Client: My target is a DUF4304 domain-containing protein, with this sequence: MTRRAPWRAPAWFARPAPRILFLRRLADCGIQIREVRVPFRRYRGGFAFAIRLDVADLPVQTITIVFSLACPESPHVYTDGPSDSPHRYSDGALCMWYPADPGERRWNRSDGAPALLGHIVAHLLREEWWRRTGEWPGCEVIHA

The starting binder is a nanobody: EVQLVESGGGLVQAGGSLRLSCVASGIIISKNLMAWYRQPPGNERDWVATIYGTMTVYADSVKGRFTVSRDNAKNTLYLQMNSLEPEDTATYYCWDYLSYIWGQGTLVTVSS

A model of the two together, with the target as the first chain:
């Protein structure tokens, strides 16, 4: 992608085929999915969907994933599950990684939709550990 | 400290099977969110599968042919690969989401 104005490439989800493929990869894993309206006005024109997460050690919850026009390669992820967390943005989105983190610690769109599920579950598990112990898990804390 | 060591790679003919192992130290595999990735020669890393508790999810390209399992007594993660195809040729890595640790990889070569 060029940095020059005045042209920006359309978001990957602007075309139907990439969106359909992204969702199909989750559906093929047995995940219940529905496309939904973006949850906030600032995401107008974005691509949003919800999944039902039913995983051991976590409450059953609905996860809403949003790709915005402003951040088309990095989703905003919301949950209707427990809200107490030291790593949420002010609007409730999961703070799963920072842009400056090494690529191996972040999800990239080339990793695909099912890999994103892994990052979401990891974050929610870290939150559950923190709720029980008061400590945010790193490598050694979780392995005790 | 945390180490993941893959093994079981090798040369196999198309249609064959292999079982890869990932032995962990410094973490307890049954209490972690684990994944298999692979890197085909000259290509970017591809996600293969993820396991946590009873949750298992697979990439479309391997679904129905590959199975992730674990042996808690041996603290070992397995990838059973059946009906291997030449496009499965890659270095296979295990990954621990919670510690951010990769293994060093094991090479699988599938010949026609």

How does it sit?

Consultant: All structures here are computed, and every verdict on binding is a prediction from a modelled interface, not a measurement. Numbering runs sequentially along each chain, with no antibody scheme. Residues belong to the binder unless I say they are the target's.

The nanobody lies along the target's helical stretch from P114 to R126. Framework W47 covers target P114 and A115, while L33 in CDR1 meets target G118, V121 and A122. In CDR2, Y52 rests against target V55 and L125 and hydrogen-bonds to target D57. From CDR3, Y97 lies over target G118, H119 and A122, and L98 and Y100 both lean on target R126.

Client: Would a variant with I27->N, I29->V and V57->I hurt the predicted grip on the target?

Consultant: No, it is predicted to improve it, and this becomes the running best. I57 keeps valine's contact with target C29 and also reaches target P114. V29 now grazes target P137 and G138, while position 27 lets go of target H143 and L33 loses target G118. The extra nonpolar carbon at 57 may help, but the three changes cannot be separated.

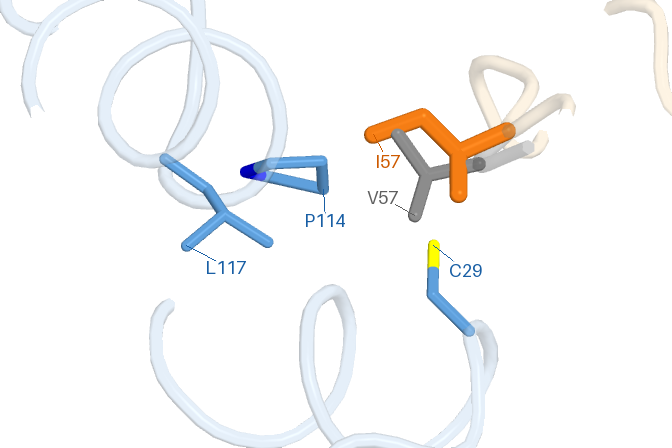
V57->I beside target C29, P114 and L117, with the old side chain in gray, the new one in orange and the target's residues in blue. Dashes in these pictures mark polar contacts in a single prediction; the text goes by what most predictions agree on, which may be fewer bonds.

Client: How would you classify Y52->I with Y100->D for predicted affinity: enhancing, neutral or detrimental?

Consultant: Strongly detrimental, by prediction. In the running best, Y52 touches target A56 and L125 and hydrogen-bonds to target D57, and Y100 lies against target R105, R126 and C139. The variant has no reliable placement, so its contacts are unknown. Aspartate might seem suited to arginines, but I infer that charge does not make up for losing two broad rings.

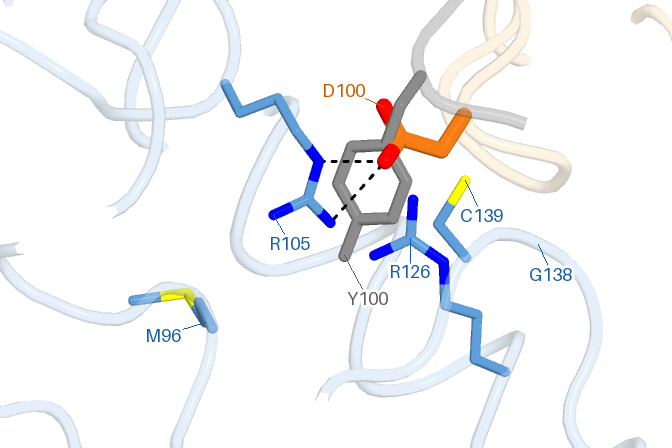
Y100->D with target R105, R126 and C139.

Client: Do M55->F, L98->S and S99->G strengthen the modelled hold?

Consultant: No, predicted binding gets much weaker, and no dependable pose emerges. M55 and S99 only brush the target, whereas L98 sits against target A122 and R126. Serine would give up that nonpolar surface and glycine could loosen the loop, though the ring at 55 may also contribute.

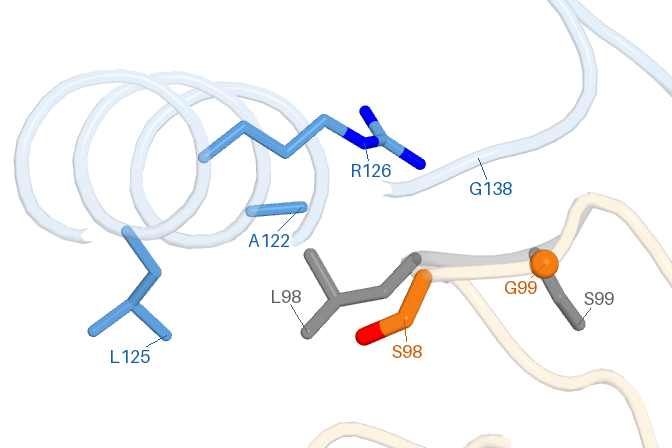
L98->S and S99->G near target A122, L125, R126 and G138.

Client: Would A59->G, Y97->L and S99->R be expected to mature affinity?

Consultant: No, they erode predicted affinity sharply. L97 keeps the backbone hydrogen bond to target R126 and the contact with target G118, but loses tyrosine's packing against target H119 and A122. Position 59 still has no steady contact, and R99 skims target G138 as serine does. The missing ring is the most visible explanation, though it is not isolated.

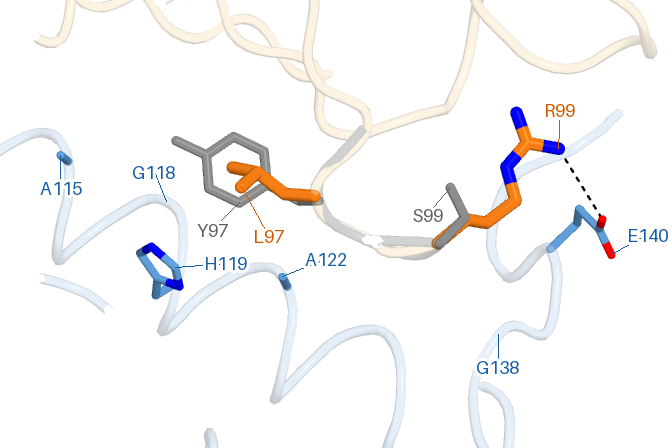
Y97->L and S99->R with target G118, H119, A122 and G138.

Client: If the binder carried I28->D and L33->F, would its predicted binding get stronger?

Consultant: No, it is expected to weaken greatly. I28 has no steady partner, but L33 nestles against target V121 and A122. Phenylalanine may be too bulky so close to the helix, although the variant cannot be placed well enough to confirm that.

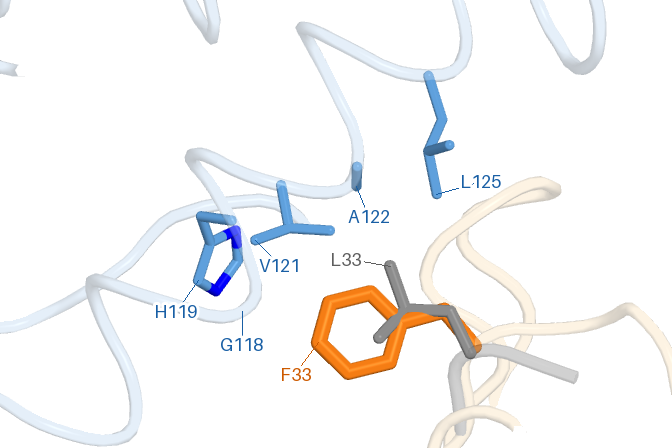
L33->F laid onto the earlier design's pose, near target G118, V121, A122 and L125.

Client: Would Y52->Q, Y97->E and Y100->R hurt the modelled grip?

Consultant: Yes, predicted binding weakens severely, with no convincing pose. These tyrosines cover much of the target helix, including G118, H119, A122, L125 and R126. Flexible polar side chains probably cannot reproduce that packing, and arginine at 100 would bring positive charge toward target R105 and R126.

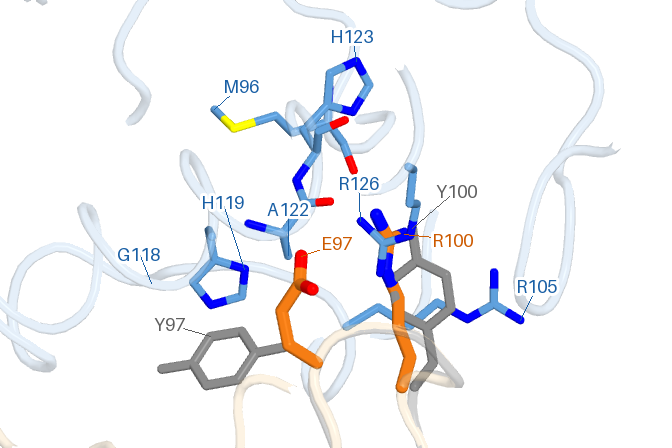
Y100->R and Y97->E laid onto the earlier design's pose, with target R105, H119, A122 and R126.

Client: Is the predicted effect of T56->I with S99->N enhancing, neutral or detrimental?

Consultant: Strongly enhancing in the prediction, so both join the running best. Position 56 has no steady contact before or after, and N99 only grazes target G138, like serine. Elsewhere, Y97 gains a hydrogen bond to the backbone of target A115, L33 regains target G118 and W47 reaches target C29, while I57 loses target P114. The benefit may come indirectly, from how the loops settle.

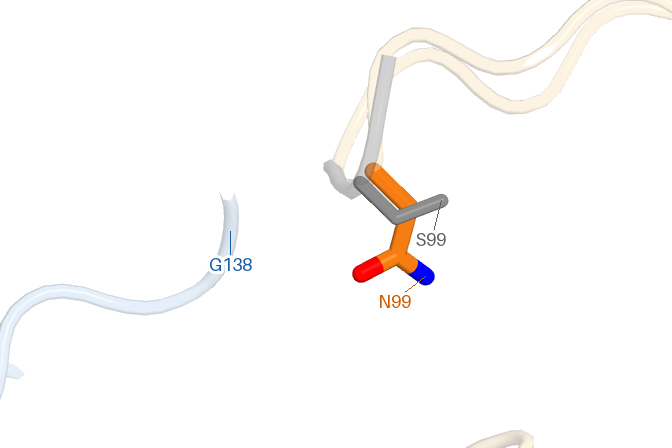
S99->N beside target G138.

Client: Do I57->N and Y97->S strengthen the computed hold?

Consultant: No, predicted binding is far weaker, and the placement becomes uncertain. I57 offers a nonpolar surface to target C29, and Y97 both covers the helix and bonds to the backbone of target A115. Asparagine is polar, and serine's hydroxyl has none of tyrosine's reach, so both sites plausibly suffer.

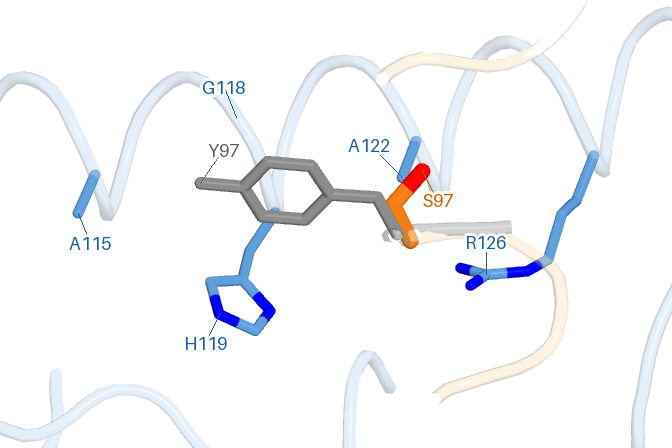
Y97->S laid onto the earlier design's pose, with target A115, G118, H119, A122 and R126.

Client: Would K31->E with N32->A count as affinity-maturing in the predictions?

Consultant: Yes, predicted affinity matures, and the pair is carried forward. Neither CDR1 position touches the target steadily before or after. Meanwhile W47 loses target C29, and L98 stops packing against target R126. The contacts do not explain this gain.

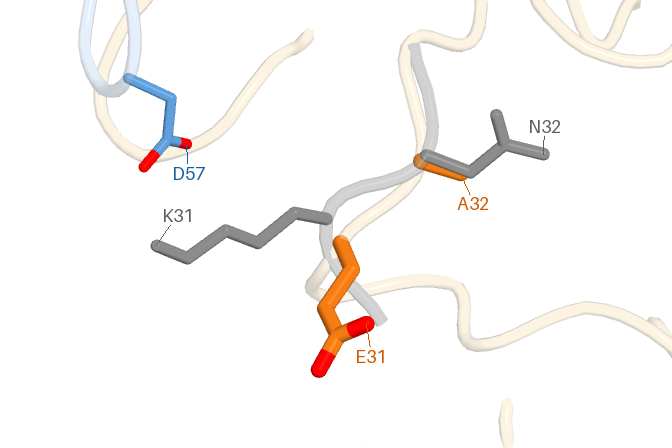
K31->E and N32->A with target D57.

Client: If the binder carried I57->V and W95->R, would modelled binding get stronger?

Consultant: No, it is predicted to weaken a great deal. Position 57 still touches target C29. Where W95 only skims target E104 and R105, arginine hydrogen-bonds to the target's H119 and E104 backbone. However, framework R45 loses its salt bridge to target D111 and its bonds to the backbone of target G103 and R106. The new bonds seem to come at the expense of a more valuable network.

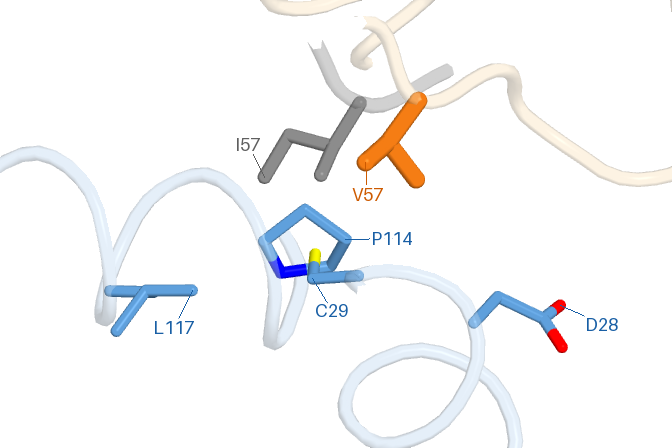
I57->V near target D28, C29, P114 and L117.

Client: Would Y97->R with Y100->R hurt the expected grip?

Consultant: Yes, predicted binding drops steeply, and no trustworthy pose remains. Y97 lies on target G118 and H119, while Y100 rests against target R105, R126 and C139 and hydrogen-bonds to that R126. Two more positive charges near the target's arginines would probably add repulsion to the loss of aromatic packing.

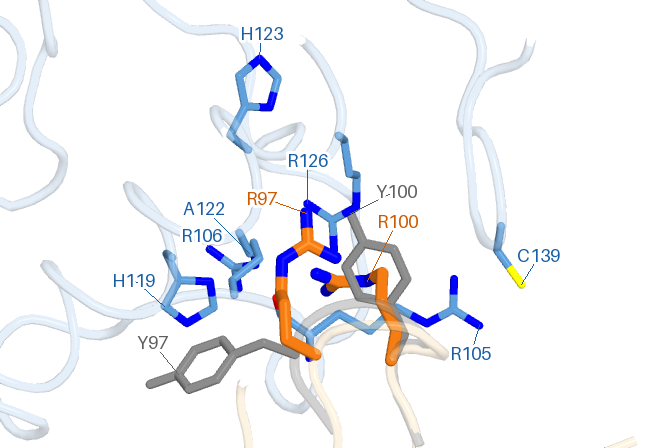
Y97->R and Y100->R laid onto the earlier design's pose, with target R105, H119, R126 and C139.

Client: How do the predictions class L33->M with M55->L: enhancing, neutral or detrimental?

Consultant: Predicted to be highly detrimental. M33 keeps target V121 and A122 and adds target G118, and position 55 goes from brushing target V55 to resting on target V121. I57 regains target P114, and D60 forms a salt bridge with target R25. Yet E44 loses its hydrogen bond to target S110, and R45 its bonds to the backbone of target G103 and R106. I infer a shift that costs the framework more than the added contacts return.

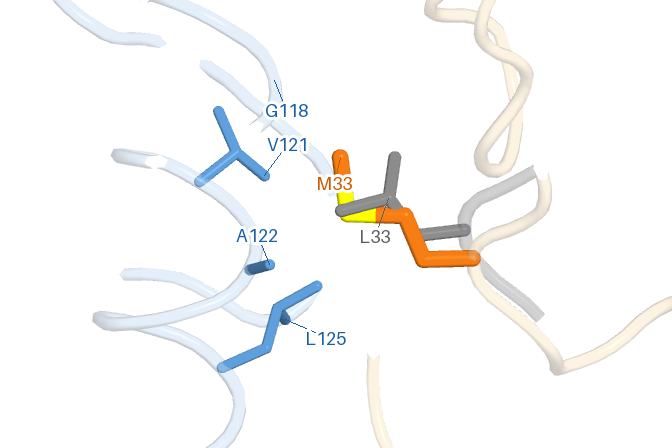
L33->M with target G118, V121, A122 and L125.

Client: Do Y58->D and L98->D strengthen the predicted hold?

Consultant: No, computed binding is much weaker, without a reliable pose. Y58 only brushes target C29, but L98 sits on target A122 and L125. Burying a carboxylate on that nonpolar patch would strip away its water with little in return, which is a likely part of the penalty.

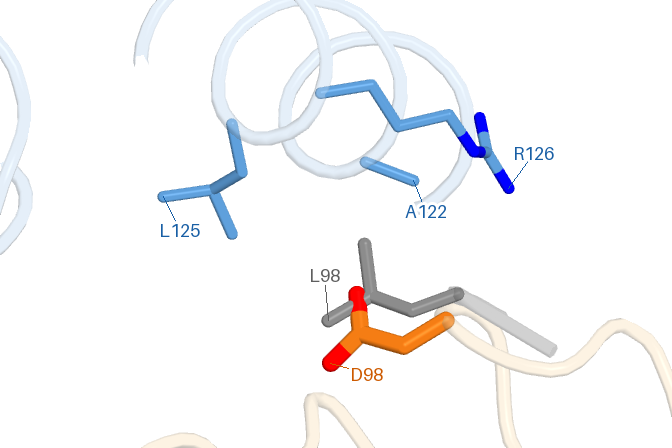
L98->D laid onto the earlier design's pose, beside target A122, L125 and R126.

Client: Would W95->Y, L98->F and Y100->F be predicted to mature affinity?

Consultant: No, they erode predicted affinity. Y95 trades light contact with target E104 and R105 for packing against target H119, and F98 keeps target L125 while exchanging target A122 for R126. Y37, E44 and W47 also gain packing. F100 stays against target R105 and R126, but loses the hydrogen bond to the latter and the contact with target C139. The missing hydroxyl may matter, as may the altered fit at 95 or 98.

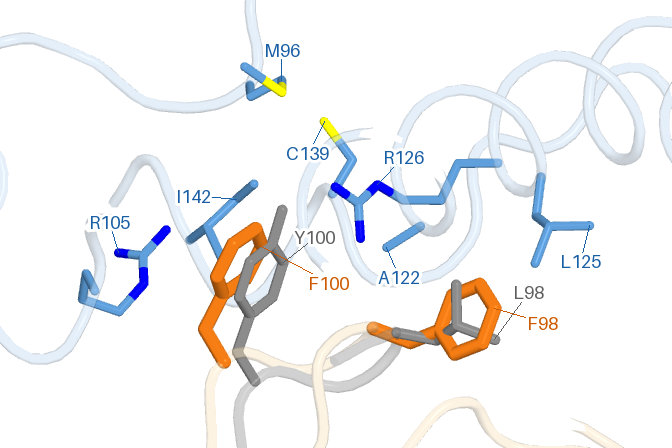
Y100->F and L98->F with target R105, A122, L125, R126 and C139.

Client: If the binder carried I28->D and M34->L, would predicted binding get stronger?

Consultant: Yes, it is expected to get stronger, making this the running best. Neither position has a steady target contact in either form, so the contacts offer no explanation. The result does suggest that L33->F was the main problem in the earlier variant with I28->D, although the surrounding sequence now differs.

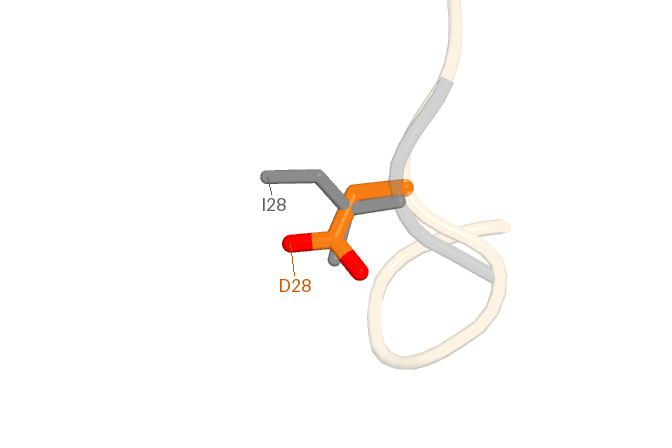
I28->D, with no target residue close enough to be drawn.

Client: Would L33->E, Y52->F and L98->A hurt the computed grip?

Consultant: Yes, predicted binding weakens greatly, and the variant has no clear placement. Judging from the old contacts, glutamate would put charge against target V121 and A122, phenylalanine lacks a hydroxyl to offer target D57, and alanine would cover less of target A122 and L125. Any of these could contribute.

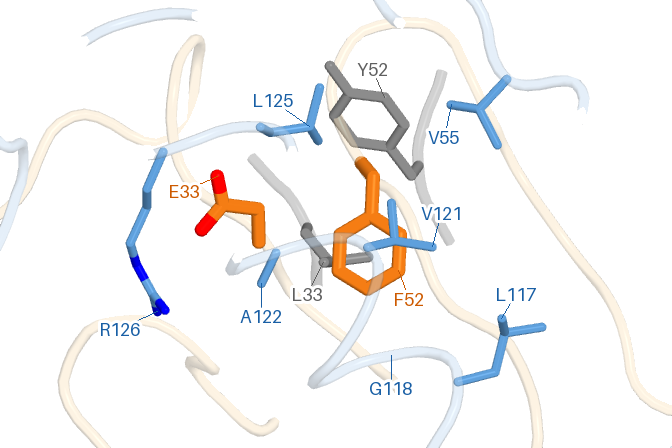
Y52->F and L33->E with target V55, V121, A122 and L125.

Client: And Y52->L with I57->V: enhancing, neutral or detrimental for predicted affinity?

Consultant: Very detrimental, as modelled. L52 touches target L117, giving up tyrosine's packing against target V55, A56 and L125 and its hydrogen bond to target D57. V57 keeps target C29 and adds target P114, and L33 gains target L125, but E44 and K63 lose their bonds to target S110 and D28, respectively. Since position 57 stays in contact, I suspect the loss of tyrosine more.

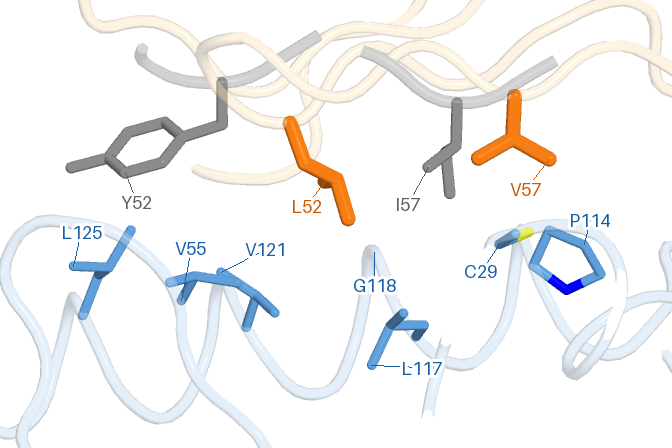
Y52->L and I57->V with target C29, V55, P114, L117 and L125.

Client: Which design is best overall?

Consultant: The one carrying I27->N, I28->D, I29->V, K31->E, N32->A, M34->L, T56->I, V57->I and S99->N: EVQLVESGGGLVQAGGSLRLSCVASGNDVSEALLAWYRQPPGNERDWVATIYGTMIIYADSVKGRFTVSRDNAKNTLYLQMNSLEPEDTATYYCWDYLNYIWGQGTLVTVSS

It is predicted to bind far better than the start, and its interface is modelled with confidence. Among the changed residues, only I57 makes a steady target contact.

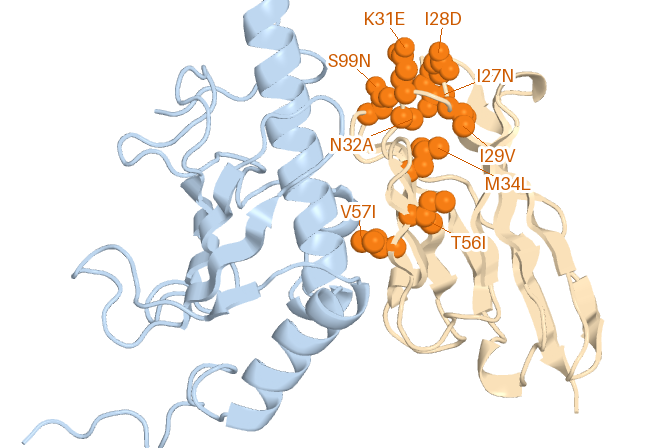
The whole final complex, with the target in pale blue, the binder in pale orange and the side chains that differ from the start as orange spheres.

Client: So what does this target want from a binder?

Consultant: The predictions favor tyrosines that both pack and hydrogen-bond: Y52 by target V55, D57 and L125, Y97 along target A115, G118 and H119, and Y100 against target R105 and R126. They favor leucines at 33 and 98 over the target's nonpolar V121, A122 and L125, and an aliphatic residue such as isoleucine at 57 against target C29. The framework takes part too, with W47 on target C29, P114 and A115, R45 paired with target D111, and E44, K63 and W102 bonding to target S110, D28 and E104, respectively.

They disfavor charged or small side chains at the central tyrosines and leucines, reshaping those leucines, and new contacts won at the cost of the framework's polar bonds. Because changes come in groups, these preferences are inferences. The predicted gains come from keeping that core intact and varying the loop positions around it.